# Fitting a minibinder to a DUF2383 protein

An arginine projects from a helical surface rich in asparagine, with a proline to one side and an isoleucine to the other. This is the site on the target, a DUF2383 domain-containing protein from Flavobacteriales, that a 63-residue minibinder meets with two helices. None of these binders has been made or assayed; every structure and binding effect is computed.

Target sequence: MRIDKNIHFLLEKLLNSYRENKILYLNSADSQYKPSFNRFFNHQAIIRNNMFFSISNILSEIGVEAEDVILKRPDIKQFMSTKIEREKEDLFYKNLKKDTEIKEILLKLVKIDNKKNRIEVYKKHLNKISESIKANKSYSVEVNEKMFLNT

Starting binder: KKKSKKEIALEKAYAYYYAIQRKAVLKVTSGGISPKSYDKNMAIVEATAIILDALWEALEEEQ

Predicted structure:
């Protein structure tokens, strides 16, 4: 069976985005934020890892091995803290941006895919990504209010 | 301000269990982890979360 080239492209993009998102959340958890924030980041990284393997399984079922489509060097430079910006960096906003990109890919896949079992996977991922976006927005507001009051 | 001996001890305990949790998180998020190793490390993540929450609450009371 042939798979739609647009679905294949979006699945590859999604797989790489989950891998990058996992790494960005893991690196965010290395920050000197309060421990409840770092615990949130670690939990999100675990969720992204599970999402990655769910999409990897879909690709494997259509004859595509994840190692053949993974970028060797994920693009995470935007989360590398500089010494000057470390205390003022809004890691919740940075992760929110990546989650939003993932949400857009998932919405496209739900719209154009025609396999019920794959669509249910995308919808489950969308629910978790939407909750993550909401949480990151809320934490971003909290962090920015503290930074604004302390300057 | 000086930290109390209790606050210093709580901070050390927190750092100790956070390092344990971090190692488990890195194993869970690695490629190729076996299902048995995944379950073991997830149990560590869950157990250390309970401990870290209690230590954080105790630290907030000392601060």
């Amino acid at each position: 069976m042939r798979i739609d080239k647009n679905i294949h492209f979006l699945l590859e993009k999604l797989l790489n985005s989950y891998r990058e998102n996992k790494i960005l959340y893991l690196n965010s958890a290395d920050s000197q934020y309060k421990p409840s924030f770092n615990r949130f980041f670690n939990h999100q990284a675990i969720i992204r890892n599970n999402m990655f393997f769910s999409i990897s399984n879909i690709l494997s079922e259509i004859g595509v091995e994840a190692e053949d489509v993974i970028l060797k060097r994920p693009d995470i430079k935007q989360f590398m803290s500089t010494k000057i910006e470390r205390e003022k960096e809004d890691l919740f906003y940075k992760n929110l941006k990546k989650d939003t990109e993932i949400k857009e890919i998932l919405l496209k896949l739900v719209k154009i895919d025609n396999k019920k079992n794959r669509i249910e996977v995308y919808k489950k991922h969308l629910n978790k990504i939407s909750e993550s976006i909401k949480a990151n927005k809320s934490y971003s507001v909290e962090v920015n209010e503290k930074m604004f009051l302390n300057t | 301000k000086k930290k109390s001996k209790k606050e210093i001890a709580l901070e050390k305990a927190y750092a100790y269990y956070y390092a344990i949790q971090r190692k488990a998180v890195l194993k869970v998020t690695s490629g190729g982890i076996s299902p048995k190793s995944y379950d073991k490390n997830m149990a560590i993540v869950e157990a250390t979360a309970i401990i870290l929450d209690a230590l954080w609450e105790a630290l907030e009371e000392e601060q």

Each trial mutates the best design so far, called the incumbent, and is compared with it. All mutations are in the binder.

## Around the target's Arg39 and Asn42

Trial 1. What does D53Q do by removing a negative charge from the second helix?

Prediction: The modelled interaction gets much stronger, and D53Q is carried forward. Binder Asp53 forms a salt bridge with target Arg39, whereas Gln53 only grazes target Pro35 and Ser36. Meanwhile, binder Ala49 comes to rest against Arg39. One possible reading is that this packing is worth more than the ion pair, whose charges are costly to strip of water.

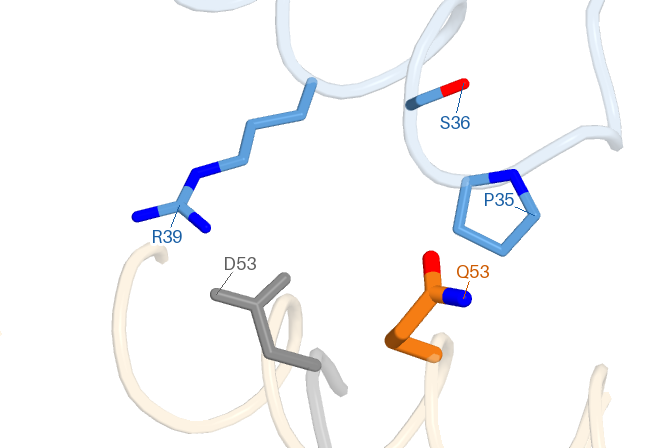
D53Q with the old side chain in gray, the new one in orange, and target Pro35, Ser36 and Arg39 in blue. Throughout, dashed lines are the polar contacts of just the one model drawn; only those that persist from model to model count as bonds in the text.

Trial 2. How does Q21H, in the first helix, fare?

Prediction: It is disfavored by the calculation. Binder Gln21 lightly touches target Asn38 and Asn42, and histidine brushes only Asn42. Elsewhere the binder gains hydrogen bonds to target Asn42 and Arg39, but its Tyr14 and Tyr18 lose theirs to the backbone of target Tyr33 and Asp30, apparently a poor exchange.

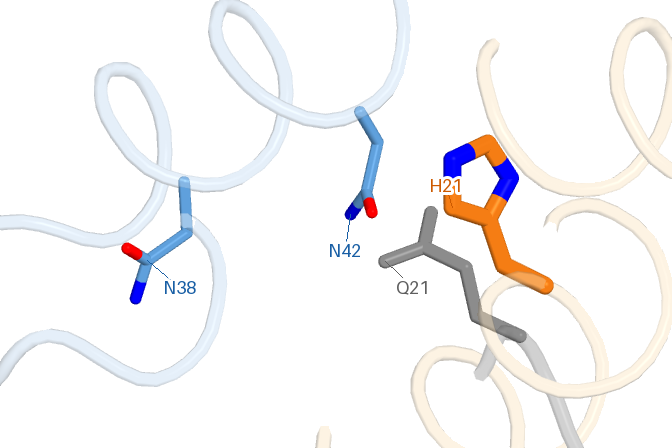
Q21H beside target Asn38 and Asn42.

## The target's Ile46 patch and the rim near Asp30

Trial 3. What follows when T29D places an acid at the end of the first helix?

Prediction: A large predicted loss, with no reliable placement of the binder. Binder Thr29 nestles among target Lys22, Ile46 and Asn49, and its backbone hydrogen-bonds to Lys22. Aspartate lacks threonine's methyl group and would probably press a charge against the nonpolar isoleucine.

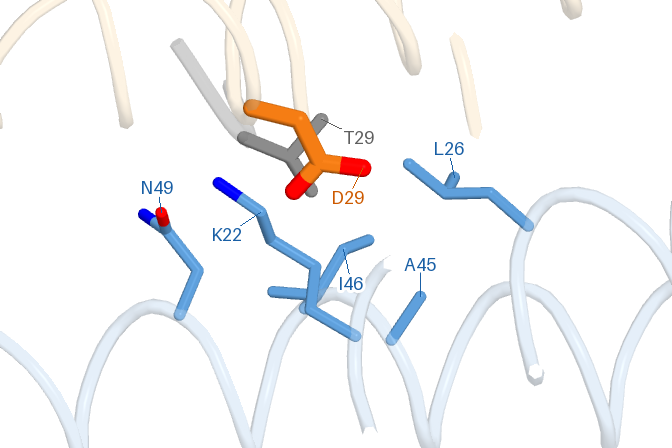
T29D overlaid on the earlier pose, with target Lys22, Leu26, Ala45, Ile46 and Asn49.

Trial 4. What if V28A and Y38H shrink one side chain on each helix?

Prediction: The modelled interaction weakens. Binder Val28 lies against target Ile46 and hydrogen-bonds through its backbone to target Asn49; alanine keeps only a faint contact with Asn49. Binder His38 skims target Ile46 and Asn50 just as tyrosine does. This points toward the missing valine, though neither mutation is tested alone.

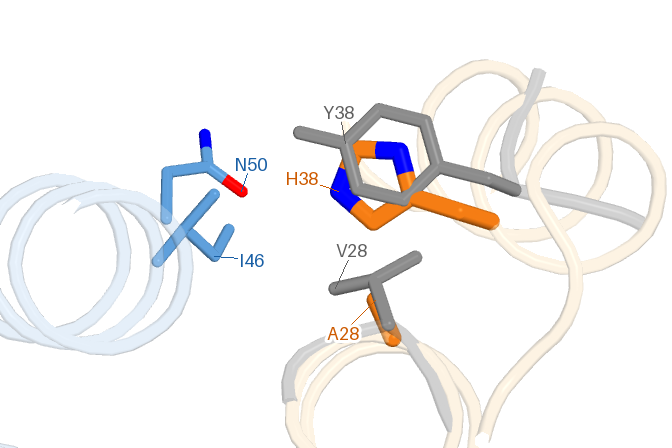
V28A and Y38H with target Ile46 and Asn50.

Trial 5. How does the first helix respond to Y18E with R22F?

Prediction: The pair is strongly disfavored, and the model cannot settle on a complex. In the incumbent, Tyr18 hydrogen-bonds to the backbone of target Ala29 and Asp30 and leans on target Tyr33. Binder Arg22 forms a salt bridge with Asp30 and a hydrogen bond to the backbone of target Leu26. Removing a positive charge while adding a negative one may set up repulsion with Asp30.

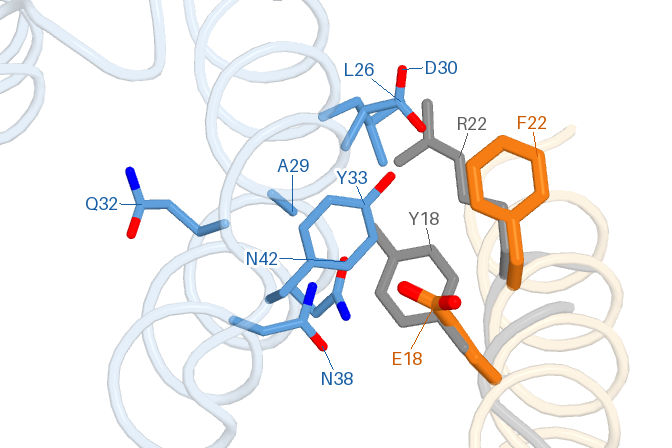
Y18E and R22F overlaid on the earlier pose, with target Leu26, Ala29, Asp30 and Tyr33 among the residues drawn.

Trial 6. What comes of V25Q in the first helix and W56F in the second?

Prediction: Computed binding falls sharply, leaving the binder's position uncertain. Binder Val25 rests on target Asn42, while binder Trp56 covers target Tyr33, Lys34 and Pro35. Glutamine may fit poorly in valine's space, and phenylalanine offers less surface than tryptophan, but their effects cannot be separated.

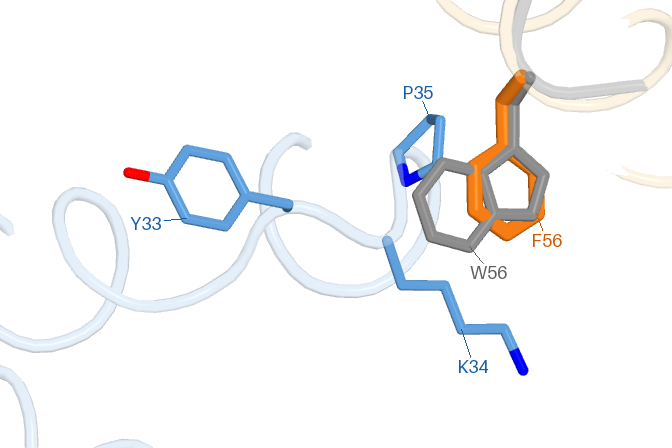
W56F overlaid on the earlier pose, near target Tyr33, Lys34 and Pro35.

Trial 7. What about R22Y and L26F, aromatic rings on successive turns of the first helix?

Prediction: The calculation disfavors them. Neither ring finds a steady partner, so the polar contacts of binder Arg22 vanish, as does the packing between binder Leu26 and the target's own Leu26. Binder Tyr14 and Tyr18 also lose hydrogen bonds. A new salt bridge from binder Glu46 to target Arg39 evidently does not compensate.

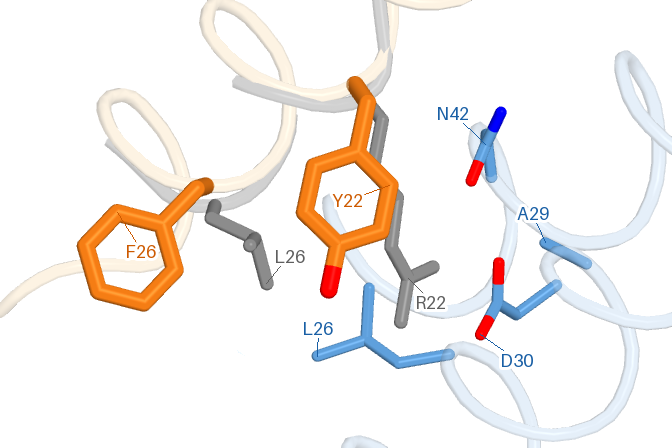
R22Y and L26F with target Leu26, Ala29, Asp30 and Asn42.

## The binder's N-terminus and helix faces

Trial 8. Does K2P, in the N-terminal loop, matter?

Prediction: The modelled interaction is essentially unchanged, and the incumbent stays. Neither lysine nor proline makes lasting contact with the target here.

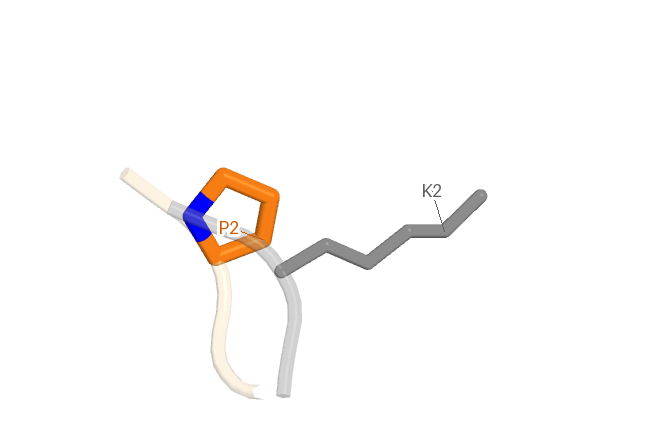
K2P, with no target residue near enough to draw.

Trial 9. What happens when R22Y is paired with T29V?

Prediction: A predicted loss, accompanied by a shift in pose. Binder Tyr22 now reaches target Gln78 and the backbone of Lys77, in place of Leu26 and Asp30. Binder Val29 still touches target Ile46 and Asn49 but leaves Lys22, and the two Leu26 residues part. Valine's resemblance to threonine may preserve some packing; which mutation moves the binder is unresolved.

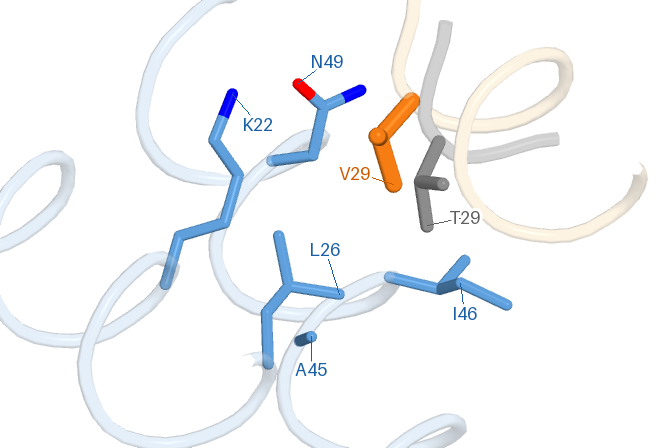
T29V among target Lys22, Leu26, Ala45, Ile46 and Asn49.

Trial 10. How does V28A do alongside A49R in the second helix?

Prediction: The combination is heavily disfavored, and no dependable complex emerges. Besides trimming the valine that meets target Ile46, it puts a long, positive side chain where binder Ala49 sits against target Arg39. Crowding and charge repulsion are both plausible.

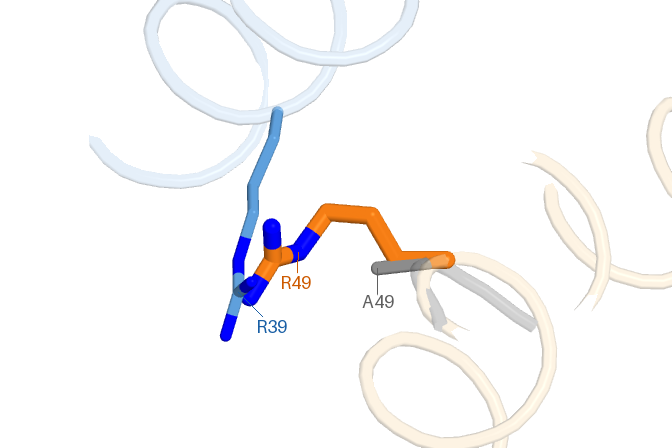
A49R overlaid on the earlier pose, facing target Arg39.

Trial 11. What does L52W bring to the second helix?

Prediction: The modelled interaction gets weaker. Binder Leu52 hardly reaches target Pro35, whereas tryptophan presses on target Gln32, Pro35 and Asn38. However, binder Tyr14 loses its hold on target Tyr33 and Pro35, and binder Tyr18 trades a hydrogen bond to target Ala29 for packing with Gln32. The large ring seems to gain contacts at its neighbors' expense.

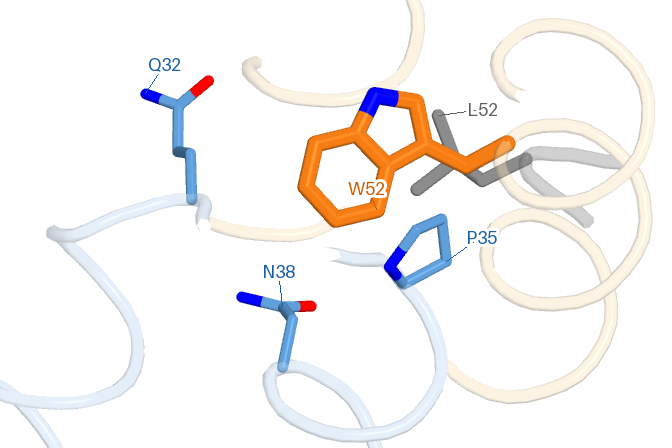
L52W with target Gln32, Pro35 and Asn38.

Trial 12. What results from V28Q and M42G, both facing target Ile46?

Prediction: A large loss in computed binding. Binder Gln28 retains valine's contacts with target Ile46 and Asn49, but binder Gly42 cannot reach Ile46 as methionine does. Glycine also tends to destabilize helices, making it the likelier cause, although this pair does not prove it.

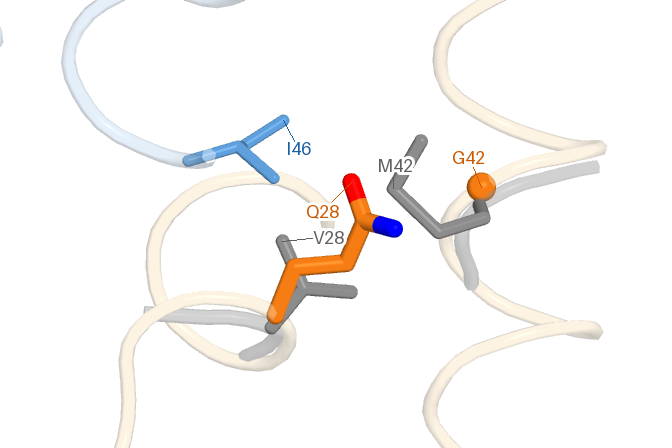
V28Q and M42G around target Ile46.

Trial 13. How do Y18V and L52M, one on each helix, compare with the incumbent?

Prediction: They are disfavored by the calculation. Binder Val18 gives up tyrosine's contacts with target Ala29, Asp30 and Tyr33, and binder Met52 merely grazes target Pro35 and Asn38. Binder Gln21 gains a hydrogen bond to target Asn42, and binder Glu46 a salt bridge to target Arg39. These mixed changes identify no clear cause.

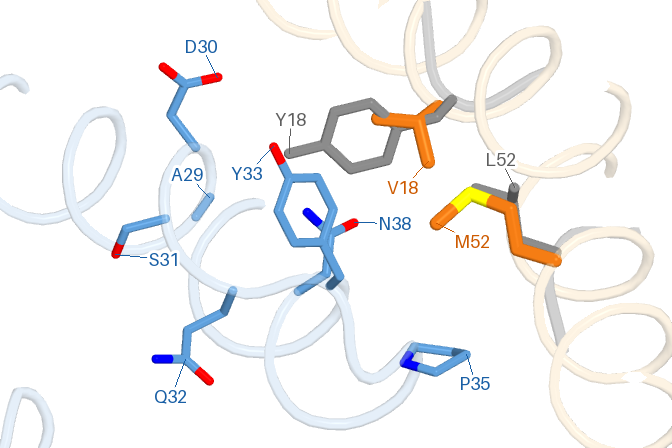
Y18V and L52M beside target Ala29 through Tyr33, Pro35 and Asn38.

## The binder's connecting loop and its flanks

Trial 14. What is the effect of R22M together with S30A in the loop?

Prediction: Modelled binding is far weaker, with no trustworthy arrangement of the chains. Methionine approaches arginine's length but cannot reproduce its salt bridge to target Asp30 or its hydrogen bond to target Leu26. Binder Ser30 has no steady target contact, though changing it could affect the loop's shape.

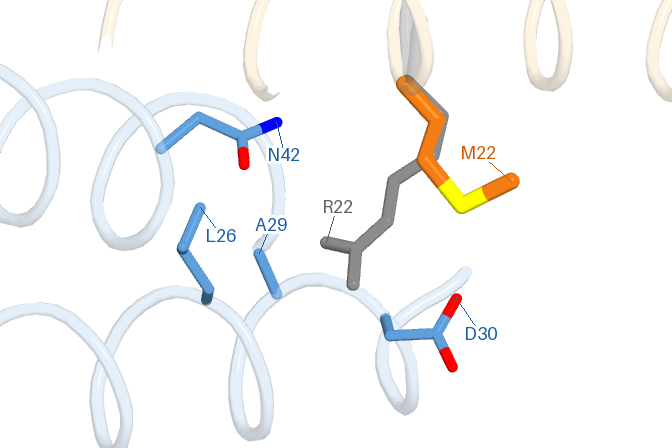
R22M with target Leu26, Ala29, Asp30 and Asn42.

Trial 15. What if T29S and G31S place serines where the first helix meets the loop?

Prediction: The calculation strongly disfavors them and cannot place the binder with confidence. Serine drops the methyl group of binder Thr29, which sits among target Lys22, Ile46 and Asn49. Binder Gly31 only brushes target Phe53, but glycine may permit a turn that serine resists. Either could contribute.

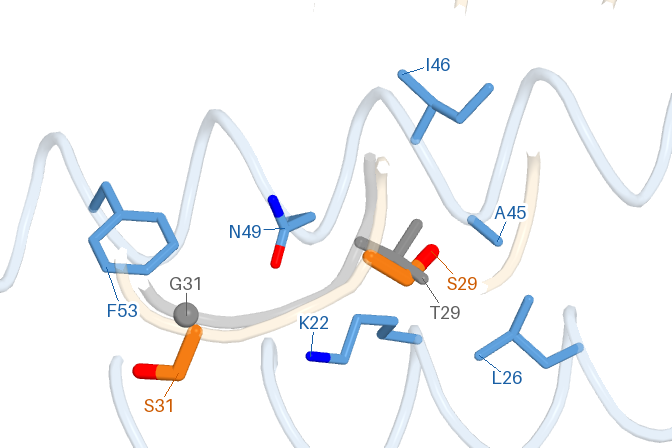
T29S and G31S overlaid on the earlier pose, with target residues including Lys22, Ile46, Asn49 and Phe53.

Trial 16. How do L26N and Y38W fare in the helices on either side of the loop?

Prediction: The predicted loss is large, and the binding mode becomes uncertain. Asparagine puts a polar group opposite target Leu26. Tryptophan adds bulk where binder Tyr38 lightly meets target Ile46 and Asn50. Mismatched polarity, crowding or both may be responsible.

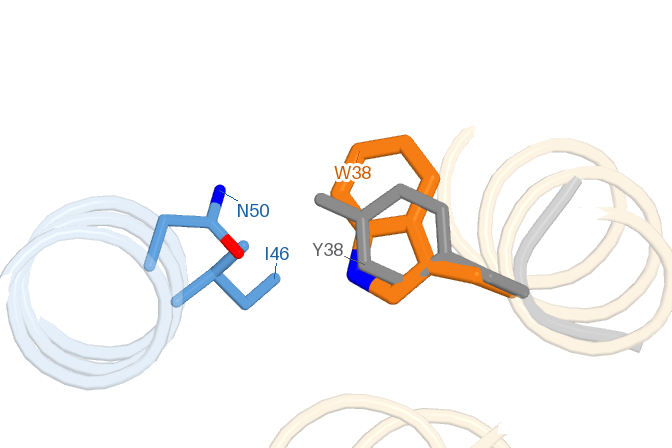
Y38W overlaid on the earlier pose, near target Ile46 and Asn50.

## Along the binder's two helices

Trial 17. What does a branched side chain, A49I, do opposite target Arg39?

Prediction: The modelled interaction weakens. Isoleucine contacts Arg39 as alanine does, but binder Tyr14 loses its hydrogen bond to target Tyr33, and binder Arg22 its packing against target Asp30. The added bulk may nudge the binder out of position.

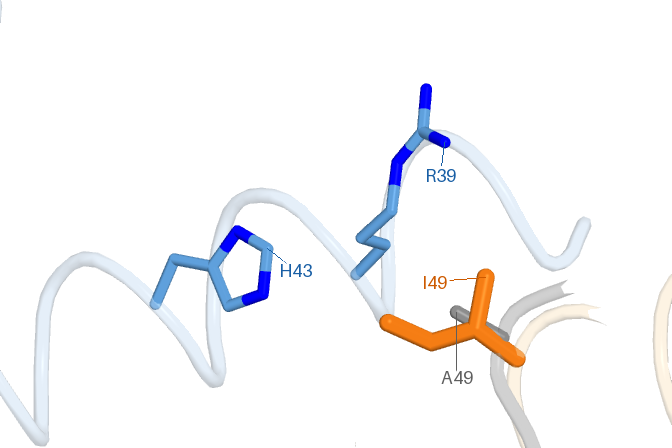
A49I beside target Arg39 and His43.

Trial 18. What comes of Y16K in the first helix and M42I in the second?

Prediction: A predicted gain, and both mutations join the incumbent. Binder position 16 has no steady target contact before or after, and binder Ile42 meets target Ile46 as methionine does. Isoleucine may provide a less flexible contact, or lysine may suit an exposed position, but the contacts alone do not explain the gain.

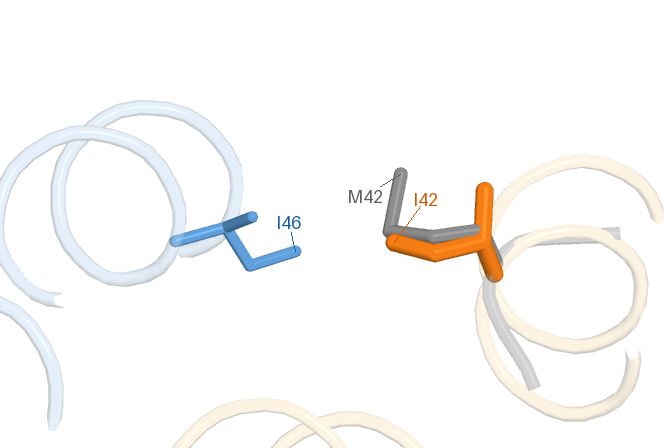
M42I against target Ile46.

Trial 19. What happens with Y18S in the first helix and K36E in the second?

Prediction: The pair is favored by the calculation, and both are kept. Binder Ser18 loses tyrosine's contacts with target Ala29, Asp30 and Tyr33, while binder position 36 makes no lasting contact with either charge. The contacts do not account for this result, and neither mutation can take sole credit. It does show that Tyr18 is dispensable in this modelled design.

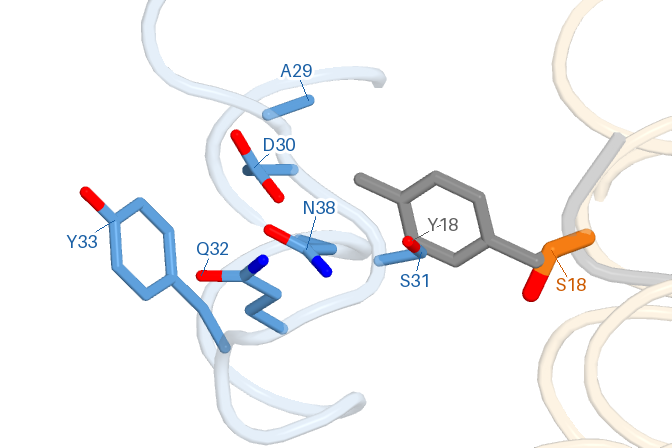
Y18S near target Ala29 through Tyr33 and Asn38.

## The whole interface

The best design carries Y16K, Y18S, K36E, M42I and D53Q. Its modelled interaction is much stronger than the starting binder's, and its interface is predicted with confidence.

Final binder: KKKSKKEIALEKAYAKYSAIQRKAVLKVTSGGISPESYDKNIAIVEATAIILQALWEALEEEQ

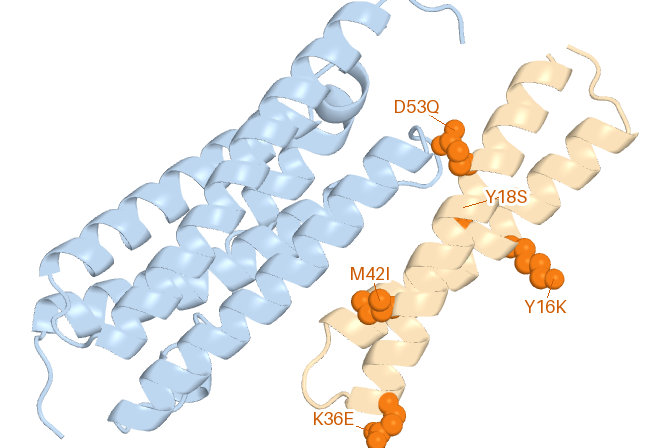
The final complex, with the target in pale blue, the binder in pale orange, and side chains that differ from the start as orange spheres.

The predictions favor a binder that surrounds target Ile46 with moderately sized side chains: Val28, Thr29 and Ile42. The backbones of Val28 and Thr29 hydrogen-bond to target Asn49 and Lys22, respectively, and binder Tyr38 hydrogen-bonds to target Asn50. Nearby, binder Val25 rests on target Asn42, and the two Leu26 residues meet. Binder Arg22 supplies a hydrogen bond to the backbone of target Leu26, and every variant replacing it is disfavored, though always alongside another mutation.

Around target Arg39, the calculation prefers a small alanine at binder position 49 and neutral glutamine over aspartate at 53, with binder Glu46 providing the final salt bridge. The binder's aromatic Tyr14 and Trp56 cover target Pro35.

Single mutations argue against an acid at binder position 29, histidine at 21, and extra bulk at 49 or 52. Paired mutations suggest, less firmly, avoiding alanine at 28 and glycine at 42. The predictions reward the fit of the whole interface, so a new contact should be weighed against those it displaces.